# Reshaping a minibinder against a TlpA family disulfide reductase

Target, a TlpA family protein disulfide reductase from Acidobacteriota: MGCYSSTHPPRIGSAAPDFTVQDSDHKVTLSQFRGRVVVLNFWATWCPPCIEETPSLIKMQSRMKDKGVVVLAVSIDVDDAAYHKFLKDYGVNMVTVRDDAQKAASLYGTHGWPESYVIDRSGVIRRKFIGPVEWNSPEVTEFLNRL

Starting minibinder, 72 residues: RRRYRVYDEDDYEDYWDEFLEMMAEWYDKMSPEEREELKRIFQRQVKDLRREHPKRARRLEKFLRYIEERER

Modelled complex:
């Protein structure tokens, strides 16, 4: 009765909660990606393990986009200039959107970063990663390719 | 290396400790604006964690007190 905290984070095997977030560059709705495997990645430019994994995330996206795998990165950065500087400095060319109100992160109950969900072509969560991932490893890319 | 190990829910507490250690080291490199953003985010997280993850909430409250004392 007195608790308004969000419920549990989405479970593996459940439908990924839908959301729309918009910044000055993009308006993104998760359900628009049905038919593709989505790597939903929550991050921030000030988050050291997020920075650590960014090169492999970029490489994986580049290799697998023609196979129907897309990265949807959702940043919680409030500082728009820092966000865009990071995108430029790292050569980020995947779909990323700045959600400074944490609309999507709150919906997913994200408490640490990075945190990622692998969502299959039907919108079902197949895996969750807590912390940085070597996205371009054979283990990860083979898993993504089978979905 | 094994720094890219996959963490799941069973491993979350290990990652949480590592994450807060990394943030403490990184805090001194952050701009004043980034520091204020971090504090607002973590203060919100304390409220979200309190019911379901009280140990995590206490660790985060301690971290927040630590960084605020350094700024006096």
């Amino acid at each position: 009765m007195g608790c308004y905290s969000s419920t549990h984070p989405p479970r593996i095997g459940s439908a990924a909660p839908d959301f729309t977030v918009q910044d000055s560059d993009h308006k993104v709705t998760l359900s628009q990606f049905r038919g593709r495997v989505v790597v939903l990645n929550f991050w921030a430019t000030w988050c050291p393990p997020c920075i650590e994994e960014t090169p492999s995330l970029i490489k994986m996206q580049s290799r697998m986009k023609d196979k129907g795998v897309v990265v949807l990165a959702v940043s919680i950065d409030v500082d728009d200039a820092a966000y865009h500087k990071f995108l430029k400095d790292y050569g980020v060319n995947m779909v990323t959107v700045r959600d400074d109100a944490q609309k999507a992160a709150s919906l997913y109950g994200t408490h640490g970063w990075p945190e990622s969900y692998v969502i299959d072509r039907s919108g079902v969560i197949r895996r969750k990663f807590i912390g940085p991932v070597e996205w371009n490893s054979p283990e990860v890319t083979e898993f993504l390719n089978r979905l | 290396r094994r720094r890219y190990r996959v963490y799941d829910e069973d491993d979350y507490e290990d990652y949480w400790d590592e994450f807060l250690e990394m943030m403490a080291e990184w805090y001194d490199k952050m701009s004043p604006e980034e520091r204020e953003e971090l504090k607002r985010i973590f203060q919100r997280q304390v409220k979200d964690l309190r019911r379901e993850h009280p140990k995590r909430a206490r660790r985060l409250e301690k971290f927040l007190r630590y960084i605020e004392e350094r700024e006096r």

The binder's first two helices lay across a site made largely of target loops. Target Trp46, Pro48, Pro49 and Trp113 offered a ring-rich surface, flanked by His111, Ile130 and an acidic loop around Val78. All structures and binding effects here were computed, and none was tested experimentally.

Each mutant was made from the template, the best design so far. Replaced residues are always the binder's, and their contact partners the target's.

## Mutant 1

Glutamate went in place of Asp17 and glutamine in place of Glu34, neither previously in steady contact. Given these replacements, the binder was predicted to bind better, and it became the template. Only Gln34 reached the target, grazing Thr45, Trp46 and Ala82, which hardly explained the gain.

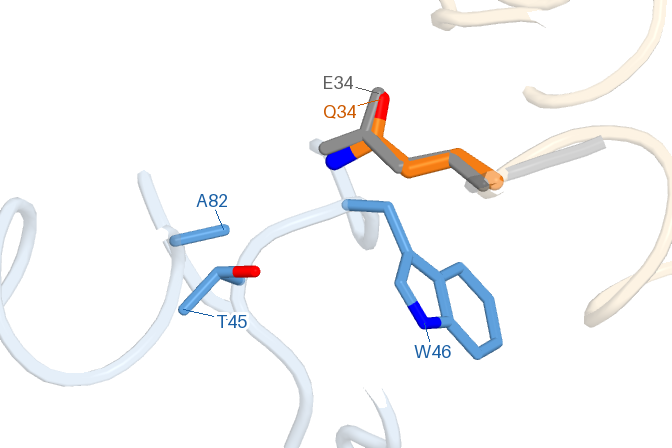
Glutamine (orange) in place of Glu34 (gray), with target Thr45, Trp46 and Ala82 (blue). Only one of the repeated predictions is pictured each time, with dashes for its possible hydrogen bonds; the text goes by what most predictions agree on, which may be fewer bonds.

## Mutant 2

Lysine stood in place of Tyr4, which had contacted target Glu52 and Pro132 through Glu134. Tyrosine replaced Met30 and isoleucine replaced Leu38, both neighbors of target Trp46. The set strongly favored predicted binding and was carried forward. Lys4 lost contact, Ile38 held its own, and Tyr30 added a hydrogen bond to Trp46's backbone. Binder Phe42 also met Trp46, so better enclosure of that ring may have helped.

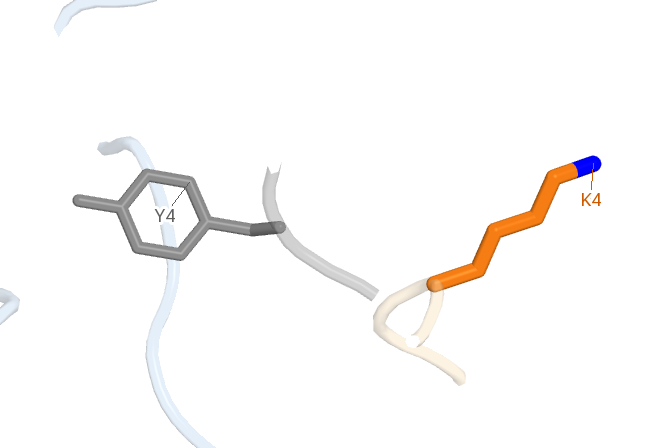
Lysine in place of Tyr4, with the old binder laid onto the new pose and no target residue close enough to draw.

## Mutant 3

Histidine went in place of the lightly engaged Tyr7, arginine in place of Tyr15, and proline in place of Glu37. Tyr15 had hydrogen-bonded to target Trp113's backbone, and Glu37 to Trp46 and the Val78 and Asp79 backbone. In the model, these replacements seemed highly unfavorable to binding. The pose shifted, His7 and Arg15 met Ile130, and those bonds vanished. Proline cannot reproduce glutamate's bonds and may also have strained the second helix.

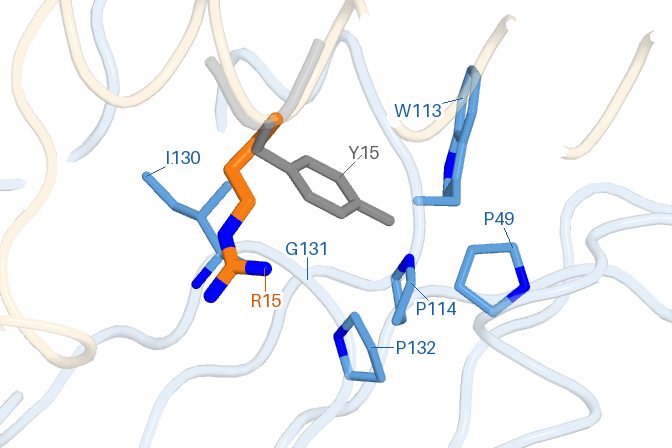
Arginine in place of Tyr15, with target Trp113, Ile130, Gly131 and Pro132.

## Mutant 4

Asparagine stood in place of Asp48, which lacked steady contact, and aspartate in place of Glu52, which brushed target His8. The pair left predicted binding as it was, and the template stayed. Contacts at both positions were unchanged, suggesting peripheral roles.

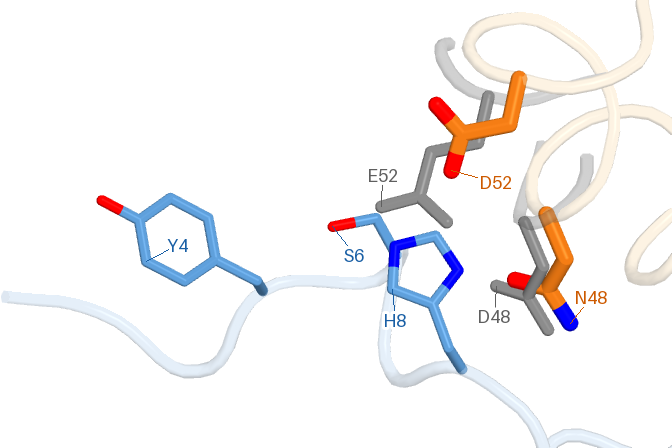
Aspartate in place of Glu52 and asparagine in place of Asp48, with target Tyr4, Ser6 and His8.

## Mutant 5

Leucines replaced Phe42, beside target Trp46, and Glu52, near His8. Glutamate went in place of Gln45, which had hydrogen-bonded to His111's backbone. With these included, the binder was expected to fall far short of the template. No reliable pose emerged; losing an aromatic ring or glutamine's hydrogen-bond donor could have contributed.

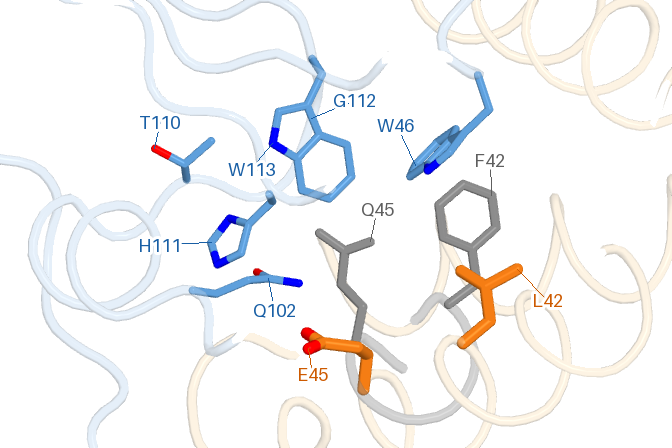
Glutamate in place of Gln45 and leucine in place of Phe42, laid onto the earlier pose, with target Trp46, His111 and Trp113.

## Mutant 6

Here glycine was examined in place of Trp16, threonine in place of Ile41, and lysine in place of the unengaged Arg44. Trp16 had covered target His111 and Gly112, while Ile41 met Trp46 and Ile76. Predicted binding was greatly diminished, and the binder's placement became uncertain. Lost nonpolar surface and glycine's tendency to loosen helices were plausible causes.

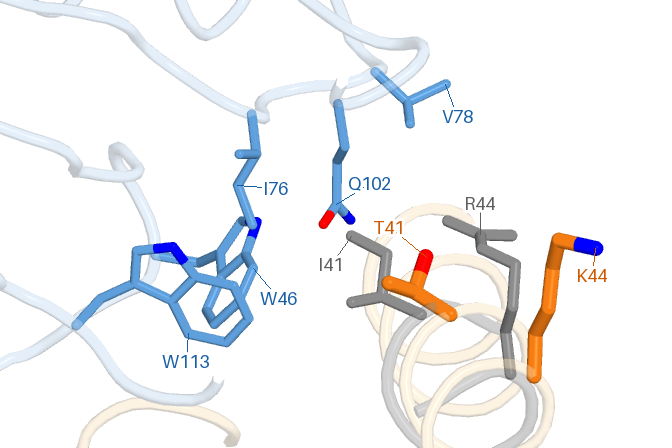
Threonine in place of Ile41 and lysine in place of Arg44, laid onto the earlier pose, with target Trp46, Ile76 and Gln102.

## Mutant 7

Isoleucine went in place of Tyr15, which lay against target Trp113 and Ile130, and asparagine in place of Glu37, partner of Trp46 and Val78. Tyrosine replaced Arg56, then without steady contact. Given these, the binder was predicted to bind far worse. No dependable pose formed, perhaps because two hydrogen-bonding positions had again changed together.

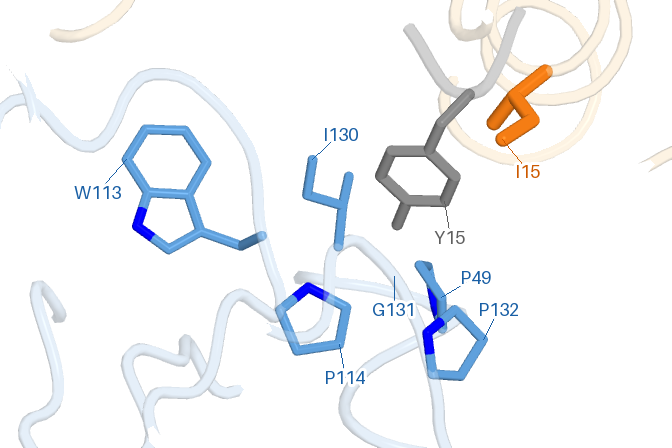
Isoleucine in place of Tyr15, laid onto the earlier pose, with target Trp113, Ile130 and Pro132.

## Mutant 8

Tryptophan stood in place of Phe19, which rested on target Pro49 and Trp113, and tyrosine in place of the unengaged Arg44. The pair disfavored modeled binding. Tyr44 stayed free, while Trp19 added Gly112 and a bond to Trp113's backbone. Binder Tyr15 lost its packing against Trp113, however, suggesting that the larger ring crowded its neighbor.

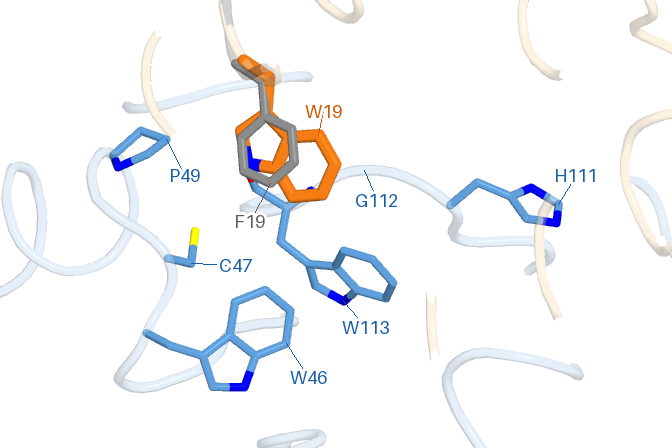
Tryptophan in place of Phe19, with target Pro49, Gly112 and Trp113.

## Mutant 9

Isoleucine went in place of Phe19, methionine in place of Glu37, and glutamine in place of the unengaged Arg56. Phe19 had contacted target Pro49 and Trp113, and Glu37 had bonded to Trp46 and the acidic loop. The combination seemed very unfavorable to computed binding. Without a trustworthy pose, the missing ring and carboxylate remained only suspects.

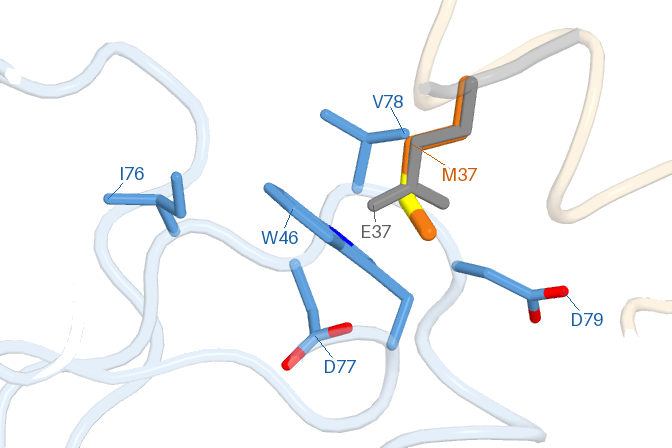
Methionine in place of Glu37, with target Trp46, Asp77, Val78 and Asp79.

## Mutant 10

Phenylalanine replaced Arg2 and glutamate replaced Asp48, neither in steady contact. Tyrosine stood in place of Trp16, over target His111 and Gly112. What these did to predicted binding was strengthen it, making this the template. Phe2 reached Pro49 and Pro132, Tyr16 kept both partners, and Glu48 stayed free. Binder Phe19 gained Gly112 and Phe42 gained Trp113, so the benefit may have come from packing at several positions.

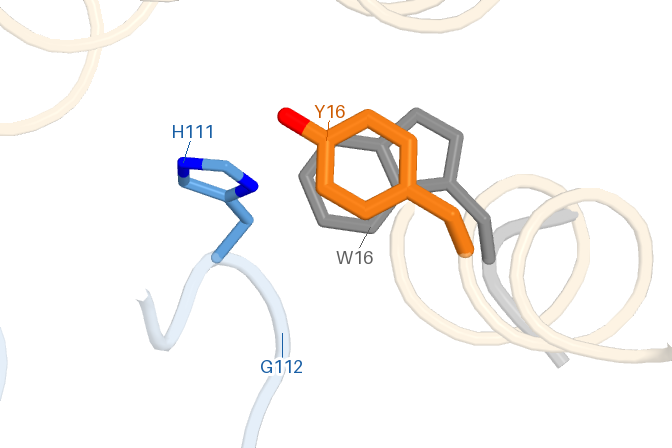
Tyrosine in place of Trp16, with target His111 and Gly112.

## Mutant 11

Leucine went in place of Tyr30, which bonded to target Trp46's backbone, and lysine in place of Glu52, which skimmed Thr7 and His8. With both included, the binder was predicted to underperform the template badly. The pose moved, Lys52 grazed Ala101, and Leu30 lost contact. Leucine probably lacked the reach and hydroxyl to hold Trp46.

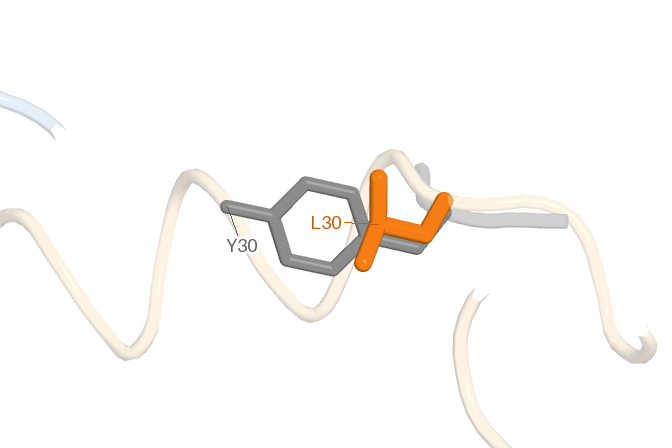
Leucine in place of Tyr30, with the old binder laid onto the new pose and no target residue close enough to draw.

## Mutant 12

Here glutamate was examined in place of Val6, lysine in place of Glu33, and leucine in place of Ile41. The first two had brushed target Arg127 and Asp79, respectively, while Ile41 met Trp46. Predicted binding was essentially unaffected. Lys33 formed a salt bridge with Asp79, and Leu41 added Gln102 and Trp113. Binder Glu9 lost its bridge to Lys128, possibly offsetting these gains.

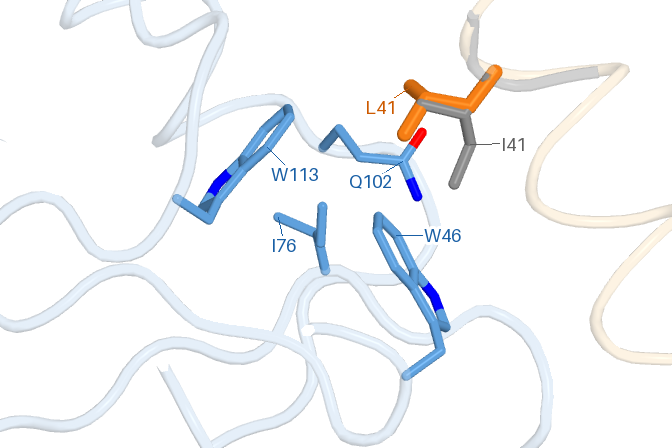
Leucine in place of Ile41, with target Trp46, Ile76, Gln102 and Trp113.

## Mutant 13

With mutant 10 still the template, glutamate went in place of Val6, near target Arg127, and lysine in place of Arg44, which grazed Ala101 and Gln102. Given these, the binder was expected to bind no differently. Glu6 paired with Arg127 while binder Glu9 released Lys128, apparently trading one salt bridge for another.

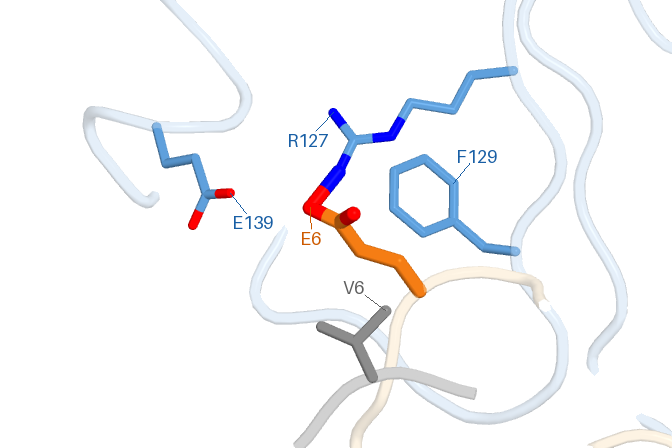
Glutamate in place of Val6, with target Arg127, Phe129 and Glu139.

## Mutant 14

Aspartate stood in place of Val6, near target Arg127, and tyrosine in place of Glu52, near Thr7 and His8. The pair had a neutral influence on modeled binding. Asp6 found no partner and Tyr52 leaned on Thr7. Binder Phe2 left both target prolines, suggesting that those contacts were dispensable.

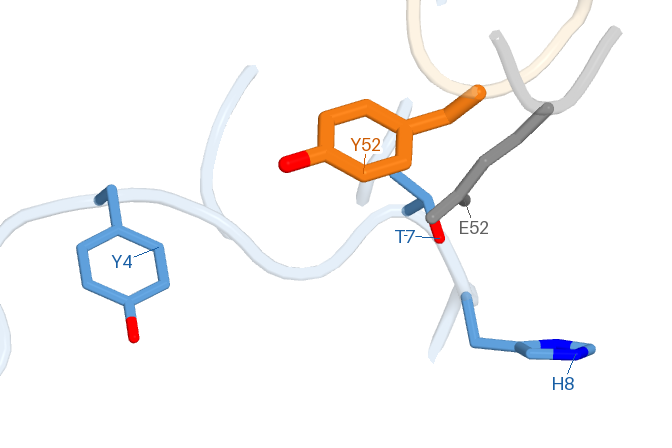
Tyrosine in place of Glu52, with target Tyr4, Thr7 and His8.

## Mutant 15

Alanine went in place of Trp26, which rested on target Pro48. Glutamate again replaced Val6, near Arg127, and lysine replaced Glu33, near Asp79. These seemed inconsequential for predicted binding. Ala26 scarcely reached Pro48, while Glu6 and Lys33 formed salt bridges with those neighbors. Either the ring mattered little or the bridges compensated.

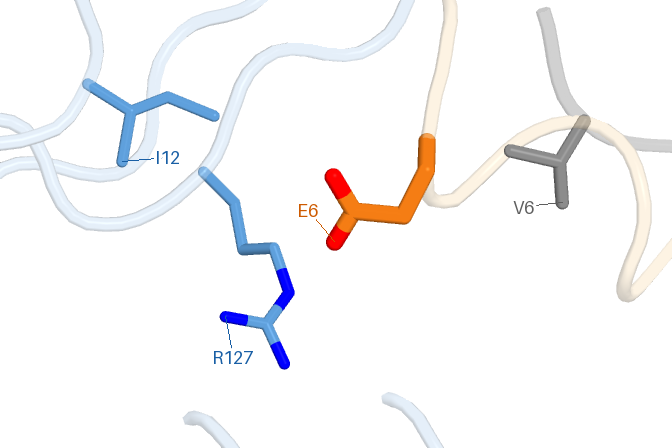
Glutamate in place of Val6, with target Ile12 and Arg127 and the old binder laid onto the new pose.

## Mutant 16

Serine stood in place of Tyr12, which hydrogen-bonded to target Glu115 and the His111 and Gly112 backbone. Lysine replaced Arg56, which in this template bonded to His111. Their effect was to leave computed binding about where it was. All those bonds disappeared, so the contacts did not explain the tolerance.

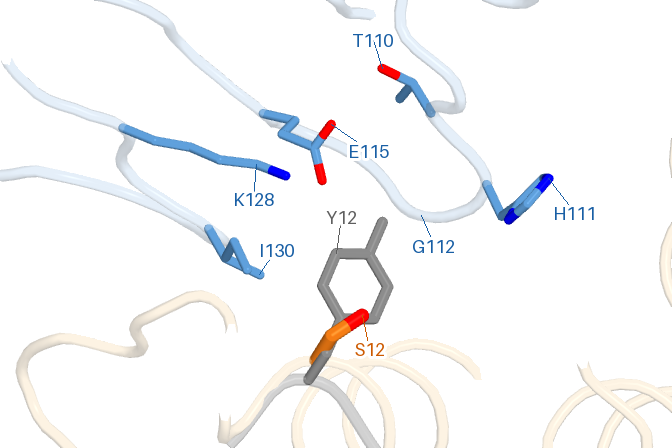
Serine in place of Tyr12, with target His111, Gly112, Glu115 and Ile130.

## Mutant 17

Asparagine went in place of the free Arg1, glutamate in place of Val6, near target Arg127, and phenylalanine in place of His53, which brushed Thr7 and His111. With these included, the binder was predicted to track the template closely. Phe53 settled against His8 and His111, binder Phe2 switched partners, and Glu9 lost its bridge, perhaps an even exchange.

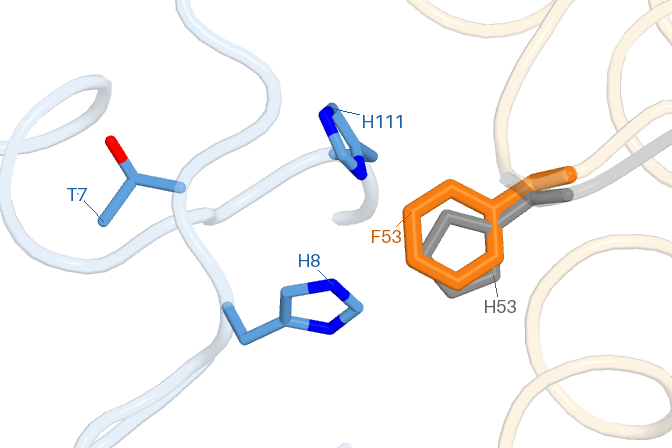
Phenylalanine in place of His53, with target Thr7, His8 and His111.

## Mutant 18

Here alanine was examined in place of Gln45 and glutamine in place of Arg56, both formerly hydrogen-bonded to target His111. Predicted binding was sharply diminished. Ala45 still touched His111, but both bonds were gone. Since mutant 16 had tolerated losing Arg56's bond, the loss of Gln45 was the likelier cause, although it was never isolated.

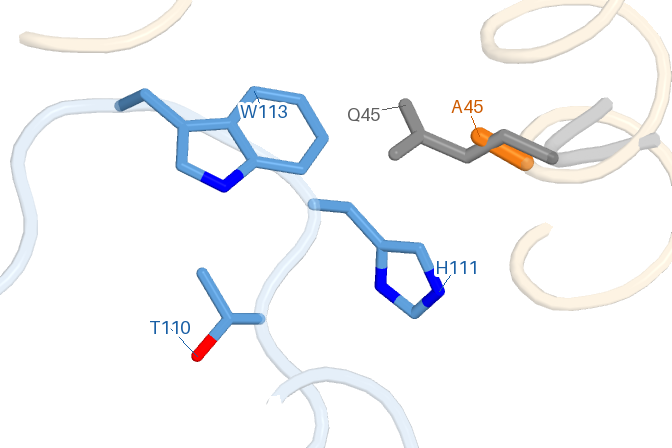
Alanine in place of Gln45, with target Thr110, His111 and Trp113.

## Mutant 19

Arginine went in place of Tyr16, over target His111 and Gly112, valine in place of Ile41, against Trp46, and lysine in place of Arg44, near Ala101 and Gln102. Given these, the binder was predicted to bind far worse. No credible pose emerged. Lys44 had been tolerated in mutant 13, which pointed toward lost packing at positions 16 or 41.

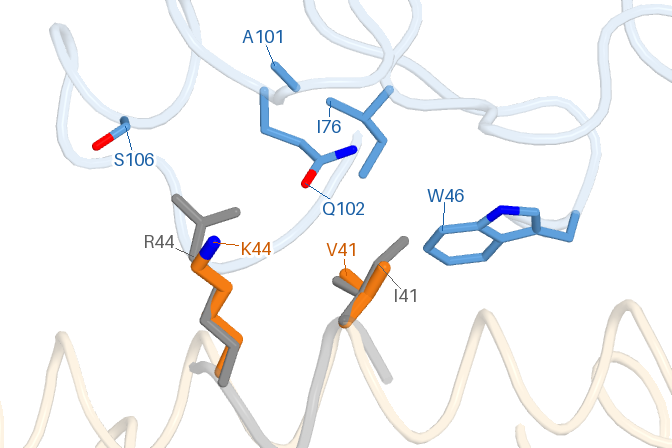
Valine in place of Ile41 and lysine in place of Arg44, laid onto the earlier pose, with target Trp46, Ile76 and Gln102.

## The resulting design

Mutant 10 was best overall, with a confidently modeled interface and far better predicted binding than the start. It carried Phe2, Lys4, Tyr16, Glu17, Tyr30, Gln34, Ile38 and Glu48.

Final sequence: RFRKRVYDEDDYEDYYEEFLEMMAEWYDKYSPEQREEIKRIFQRQVKELRREHPKRARRLEKFLRYIEERER

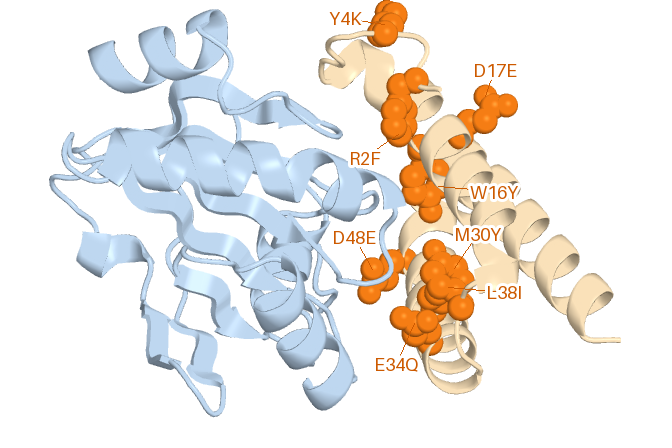
The final complex, with the target pale blue, the binder pale orange and side chains that differ from the start as orange spheres.

## What this target wants

The predictions favored surrounding target Trp46 with bulky side chains: binder Tyr30, Ile38, Phe42, and isoleucine or leucine at 41. Along target His111 to Trp113, they favored aromatic rings, namely binder Tyr15, Phe19, and tyrosine or tryptophan at 16. They also favored hydrogen bonds to the target's loop backbone, supplied by binder Tyr15, Tyr30, Glu37 and Gln45.

Combinations that removed these rings or bonding groups, shortened position 41, or enlarged Phe19 were disfavored, though grouped replacements left individual contributions uncertain. Binder positions 6, 12, 26, 33 and 53 tolerated the replacements tried, and new salt bridges at the rim brought no predicted net gain.